Designing a minibinder for an ABC-three component system protein

The target was a bacterial protein containing the C-terminal domain of ABC-three component systems.

Target sequence: MLKKTNQNNANISGSKNKIIGGDDNSQTNNYLGSNGKLSSLFEKLKGSVDNSEEIEKISNNLKRYTTRRDTIGLEQKLINADKSYLYEDFAWLKQEFHKKLVYYQNYEPAQEIFAFILAIVLEKYINLIKPMLREGIAEREILATISNDVVKPILDLIESEGCDDIIGLSSTEIQGMFHYLTGNCHINWKV

Starting binder, 64 residues: MEYKEFVEKFFEILKEKGGIYDEDMFKLAKRGEKYIDWLEDLIEMLEQSGNKELAEELKKLMES

Modelled complex:
């Protein structure tokens, strides 16, 4: 019987190294493009917090997601999509993420962590959720897809890399990122 | 002071000094005292993050 293990789990670089089968957690990370980067950022964050290595400037990588690009906002976007009844819950989820952003905003590694994860959330919206909204997929199915195919894979990534998640990025905060992007004009529920 | 005036001053201070303004928290807080716990949670978070001067200013406003 051939071995079930893939001995080259740590092979991060090769697009030609398609290791199929076995219990290779690193392949899950490759699909999200992390390859241990997120764990390294969390290690740097812990060091920066422990040493009080703060910065005042918000990096351009994070600023692209935190700068509001229009005056419409989360409530009006939901009203336009005939979903105003979701506003209170979505605003609360957004606020839970926003509190973590405020708490850690002056640590450069945290800015990189936030930008990295926000980029994943936005990519999944563009390539998965937005087409479903355009096709008129039922709201219940949209919400389930966000939970199962946006939120869960990110939580699994954090766990599988063994991140020391001192920020505390639970499903609440990851859902909050989705709604934060809605309020900042990257996500729209009416397409 | 009246509740709406308190909320407007709270978020004016937060916007000027906190660097992060949350329009939805502001809108919801203005609708009624239902969301006062969110404002209290924000103050505690600012205090824990080392933004103690801002947290105390907002706390004093809340107590007035």

The site was mostly helical, mixing charged target residues (Arg68, Glu75, Glu88, Lys94, Lys99) with aromatic and aliphatic ones (Tyr87, Trp92, Val102, Tyr103). The binder faced it with its second and third helices and nearby loops. All structures and outcomes here were computed, not measured. Each design was made from, and compared with, the best so far, called the parent sequence.

Design 1. Lysine in place of Asp37, arginine in place of Gln48 and phenylalanine in place of Ser49 gave a gain in predicted affinity. Serine had touched the target's Tyr103, while phenylalanine reached Tyr104 as well. Neither Lys37 nor Arg48 found a steady partner, so added aromatic packing seemed the likeliest explanation, though it was not tested alone. All three substitutions were kept.

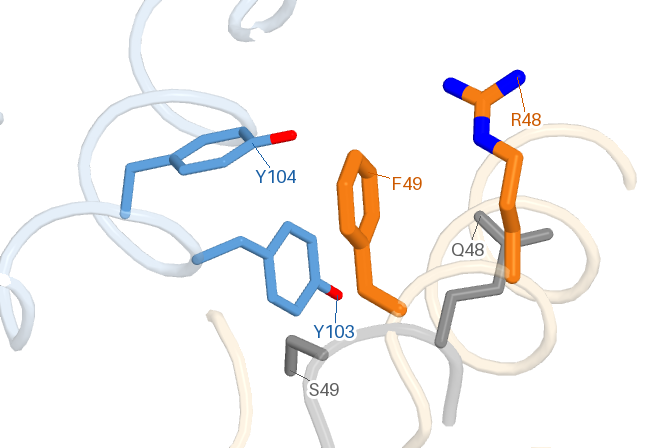
Phenylalanine in place of Ser49 and arginine in place of Gln48 (old side chains gray, new orange), with the target's Tyr103 and Tyr104 in blue. Here and below, any dashes link polar atoms that lie close in one sampled model; some don't hold up in repeat predictions, and the text doesn't count them.

Design 2. Proline in place of Glu23, tyrosine in place of Trp38 and asparagine in place of Phe49 had a strongly unfavorable predicted effect on binding. No reliable complex emerged. In the parent sequence, Glu23 had paired with the target's Arg68, and Trp38 had rested on its Trp92 and Gln95. Losing that charge and the phenylalanine ring may have weakened widely separated parts of the interface.

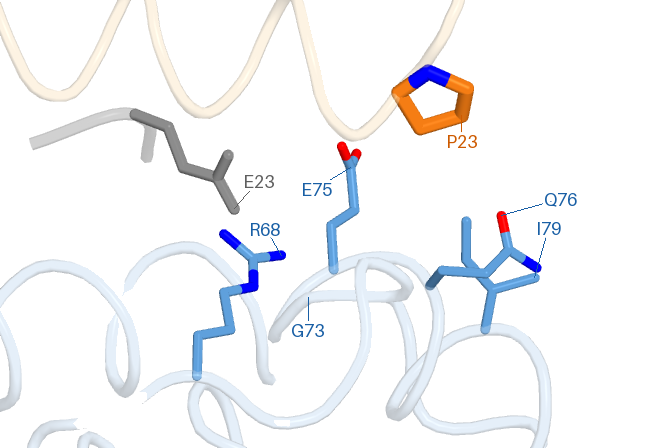
Proline in place of Glu23, overlaid on the parent pose, with target residues including Arg68 and Glu75.

Design 3. What asparagine in place of both Ile20 and Phe49 did to predicted binding was weaken it greatly. The binder could not be placed with confidence. Its Ile20 had lain against the target's His98, Lys99 and Val102, and Phe49 against the neighboring tyrosines. Both hydrophobic side chains became polar together, so their effects could not be separated.

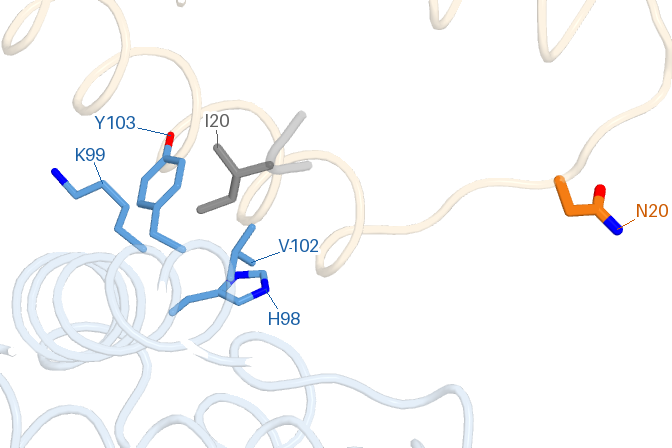
Asparagine in place of Ile20, overlaid on the parent pose, with the target's His98, Lys99, Val102 and Tyr103.

Design 4. With tyrosine in place of Glu23, asparagine in place of Asp24 and alanine in place of Tyr35, modelled binding appeared sharply diminished, and the pose was uncertain. Asp24 had formed a salt bridge with the target's Lys94 and a hydrogen bond to its Tyr87, while Tyr35 had hydrogen-bonded to the target's Glu88. Neutral replacements could not preserve the bridges to Arg68 and Lys94, and alanine lacked the hydroxyl, any of which may have mattered.

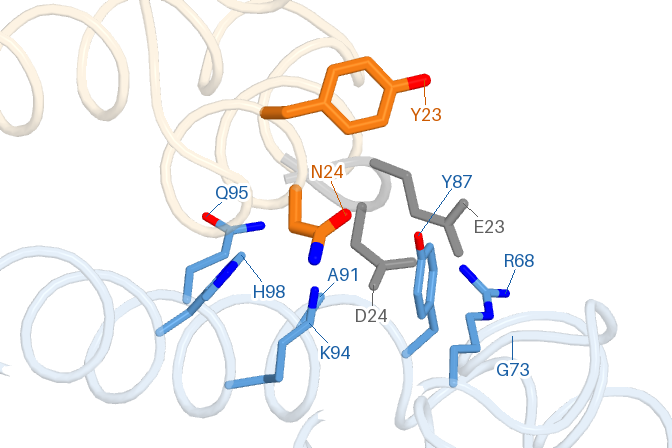
Asparagine in place of Asp24 and tyrosine in place of Glu23, overlaid on the parent pose, with target residues including Arg68, Tyr87 and Lys94.

Design 5. For glutamine in place of Asp22 and tyrosine in place of Leu46, the computed effect on binding was very unfavorable, with no dependable structure of the complex. Asp22 had paired with the target's Lys94 and hydrogen-bonded to its His98, so the missing charge was one plausible cause. Leu46 had no steady target contact, but a bulkier residue there might have disturbed the binder's own fold.

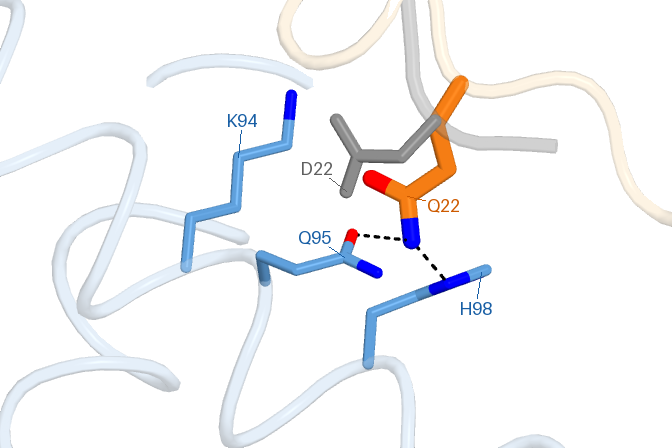
Glutamine in place of Asp22, with the target's Lys94, Gln95 and His98.

Design 6. After glutamate in place of Asp24, phenylalanine in place of Met45 and tyrosine in place of Phe49, predicted binding moved far downward, leaving the binder's placement unresolved. Glutamate kept the charge, but may have been too long to fit among the target's Leu74, Tyr87 and Lys94. The new ring near the target's Lys99, or the added hydroxyl near its Tyr103, could equally have interfered.

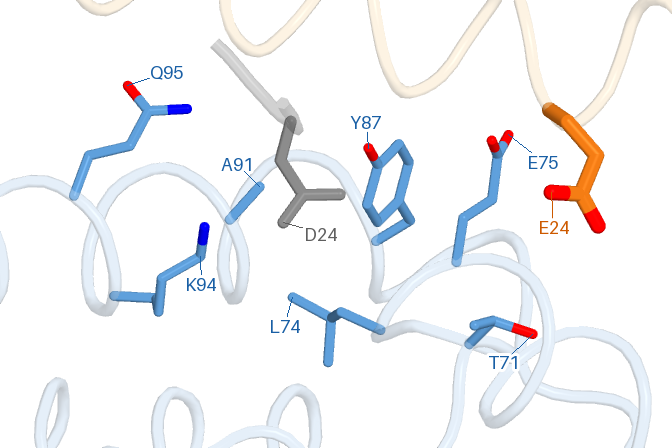
Glutamate in place of Asp24, overlaid on the parent pose, with target residues including Leu74, Tyr87 and Lys94.

Design 7. Isoleucine in place of Trp38 and leucine in place of Met45 produced a predicted affinity gain. Methionine had contacted the target's Lys99, whereas leucine also reached Val102 and Tyr103, suggesting a better fit to that patch. Isoleucine kept contact with the target's Gln95 but gave up Trp92. The pose shifted, bringing the binder's Lys27 against the target's Tyr87 and costing Asp22 its hydrogen bond to the target's His98. Both substitutions shared the credit and entered the parent sequence.

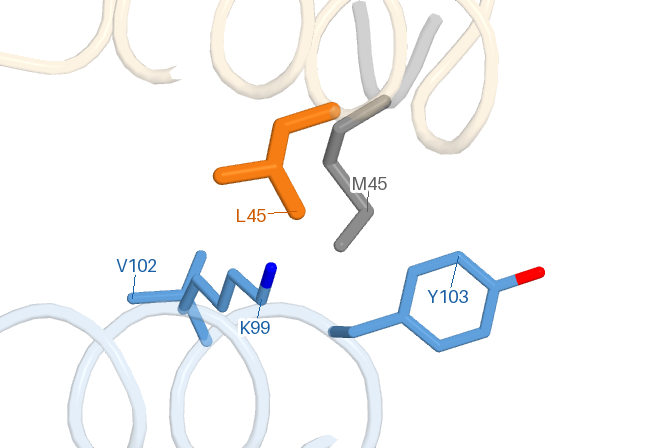
Leucine in place of Met45, with the old binder overlaid on the new pose beside the target's Lys99, Val102 and Tyr103.

Design 8. Isoleucine in place of Met25 and methionine in place of Leu45 were highly unfavorable for predicted binding, and yielded no trustworthy pose. Met25 had lain along the target's Gln95 and His98, where a shorter, β-branched residue might fit poorly. Methionine at position 45 had allowed a defined complex earlier, so that reversion may not have explained the whole loss.

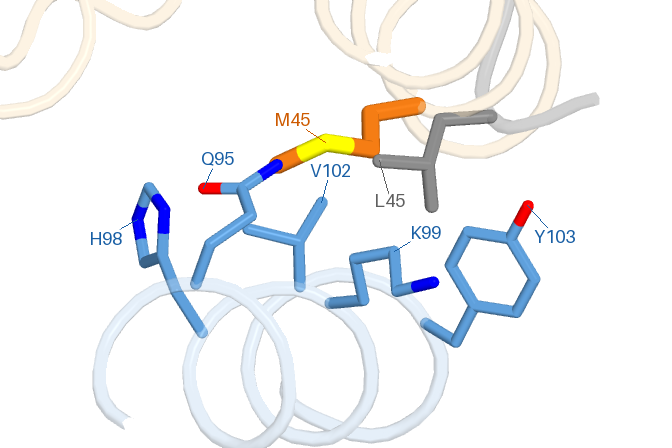
Methionine in place of Leu45, with target residues including Lys99, Val102 and Tyr103.

Design 9. What glycine in place of Asp24, asparagine in place of Arg31 and isoleucine in place of Leu45 did to modelled binding was weaken it severely. No convincing arrangement was found. Arg31 had bridged the target's Glu75 and Glu88 and leaned on its Tyr87. Removing that arginine along with Asp24 probably stripped the second helix of much of its charge pairing, and glycine may also have loosened the helix.

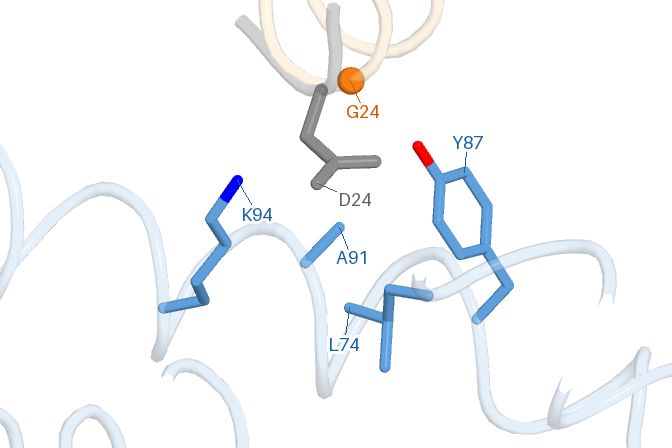
Glycine in place of Asp24, overlaid on the parent pose, with the target's Leu74, Tyr87, Ala91 and Lys94.

Design 10. With leucine in place of Met25 and glutamine in place of both Ile38 and Leu45, predicted binding appeared diminished. Gln38 hydrogen-bonded to the target's Glu96, and Gln45 to the backbone of its Lys99. However, position 45 lost the target's Tyr103, Leu25 only grazed its Gln95, and the binder's Arg48 lost a salt bridge to the target's Glu54. The new hydrogen bonds apparently did not repay those losses.

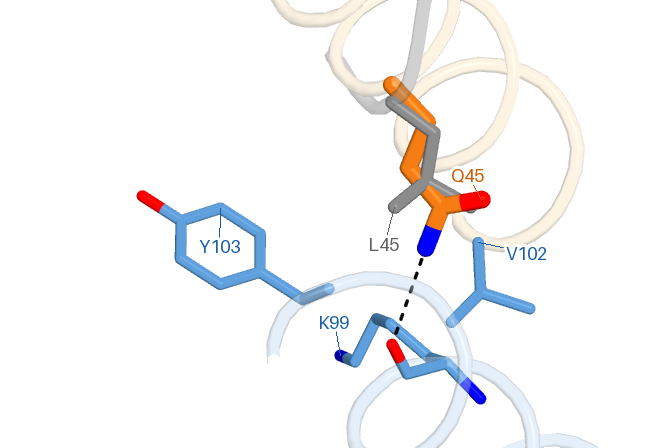
Glutamine in place of Leu45, with the target's Lys99, Val102 and Tyr103.

Design 11. For proline in place of Tyr35, phenylalanine in place of Leu45 and asparagine in place of Phe49, the expected effect on binding was strongly unfavorable. Proline lost tyrosine's hydrogen bond to the target's Glu88 and its packing against Trp92. In a shifted pose, Phe45 and Asn49 both touched the target's Tyr103, but neither covered Val102 as their predecessors had. Poorer packing in both regions probably contributed.

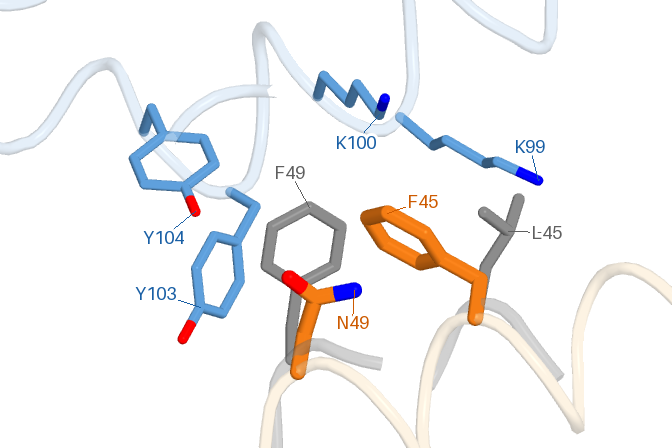
Phenylalanine in place of Leu45 and asparagine in place of Phe49, with the old binder overlaid on the new pose beside the target's Lys99, Lys100, Tyr103 and Tyr104.

Design 12. After threonine in place of Asp41 and serine in place of Arg48, computed binding moved steeply downward. Asp41 had paired with the target's Lys99, despite the like-charged Glu96 nearby. Arg48 had bridged to the target's Glu54, hydrogen-bonded to its Tyr103 backbone and lain against Tyr103 and Tyr107. Neither short, neutral replacement held a steady contact, suggesting that at least one of these charged residues mattered greatly.

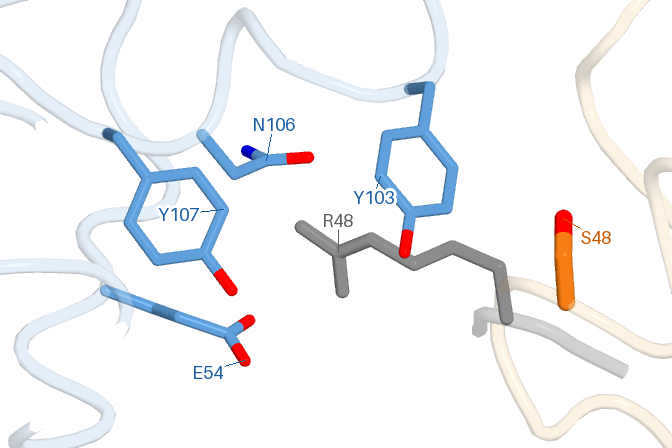
Serine in place of Arg48, with the target's Glu54, Tyr103, Asn106 and Tyr107.

Design 13. Asparagine in place of Ile20, glutamine in place of Leu42 and valine in place of Glu44 brought a gain in predicted affinity. The contacts did not explain it. Position 20 lost the target's Val102, Gln42 had no steady partner, and Val44 merely brushed the target's Tyr103. The binder's Met25 also left the target's Gln95 and His98. All three substitutions were kept, and the tolerance of Asn20 here pointed to position 49 as the likelier problem in design 3.

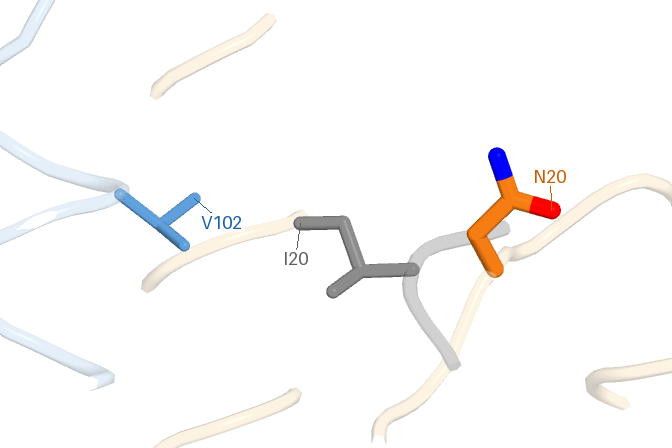
Asparagine in place of Ile20, with the target's Val102.

Design 14. Glutamate in place of Lys15, arginine in place of Ile36 and lysine in place of Glu40 were roughly neutral for predicted binding. None of these positions engaged the target steadily before or after, which probably explained why even charge reversals mattered little. The parent sequence was retained.

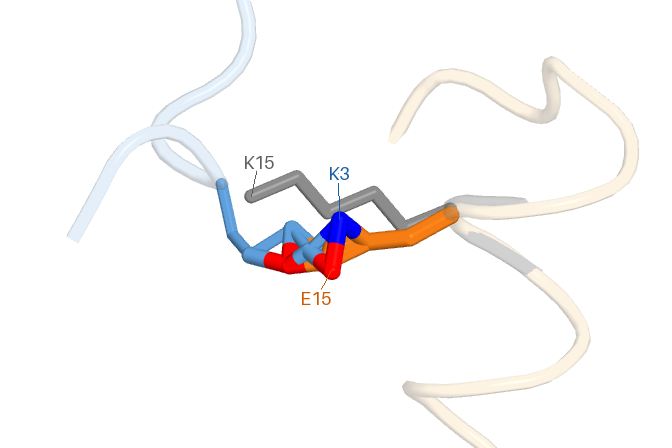
Glutamate in place of Lys15, with the old binder overlaid on the new pose and the target's Lys3 drawn.

Design 15. What glutamine in place of Asp22, tryptophan in place of Ile38 and isoleucine in place of Leu45 did to predicted binding was weaken it greatly, leaving no credible pose. Glutamine again removed a charge that had paired with the target's Lys94. Tryptophan, tolerated earlier, restored bulk where Ile38 had only skimmed the target's Trp92, and isoleucine may have fitted its Val102 patch less well than leucine. No single cause was isolated.

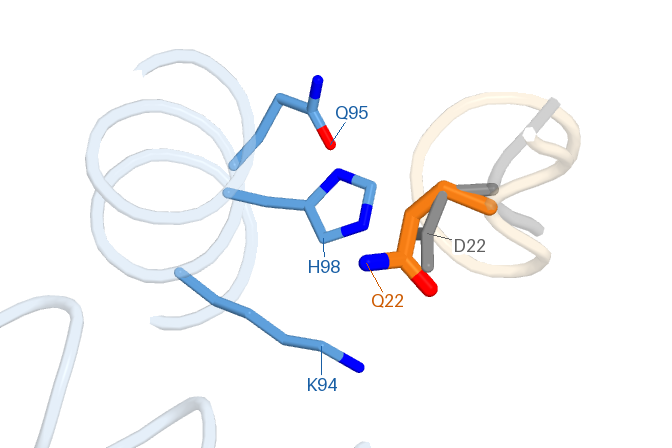
Glutamine in place of Asp22, beside the target's Lys94, Gln95 and His98.

Design 13 was the best overall, with a confidently modelled interface and far better predicted binding than the start. It carried Asn20, Lys37, Ile38, Gln42, Val44, Leu45, Arg48 and Phe49.

Final sequence: MEYKEFVEKFFEILKEKGGNYDEDMFKLAKRGEKYIKILEDQIVLLERFGNKELAEELKKLMES

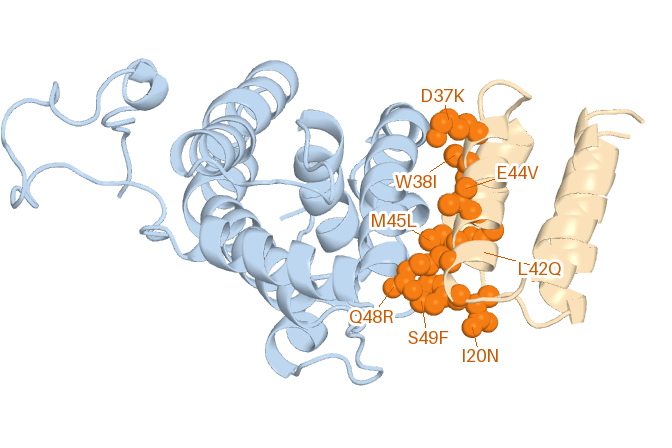
The whole final complex, with the target pale blue, the binder pale orange and side chains that differ from the start as orange spheres.

The predictions favored matched charges in and around the binder's second helix: aspartates at 22 and 24 for the target's Lys94, glutamate at 23 for its Arg68, lysine at 27 for its Glu75, and arginine at 31 for both Glu75 and Glu88. The binder's Leu28 and Tyr35 covered the target's Trp92, with the tyrosine also hydrogen-bonding to Glu88.

On the third helix, they favored leucine at 45 and phenylalanine at 49 against the patch around the target's Val102, along with aspartate at 41 for its Lys99 and arginine at 48 for its Glu54 and Tyr107. Because substitutions always came in groups, these preferences remained inferences. The predictions argued against removing salt-bridging charges, lengthening Asp24, discarding the Tyr35 ring, or placing polar side chains at binder positions 45 and 49, even where a new hydrogen bond could form.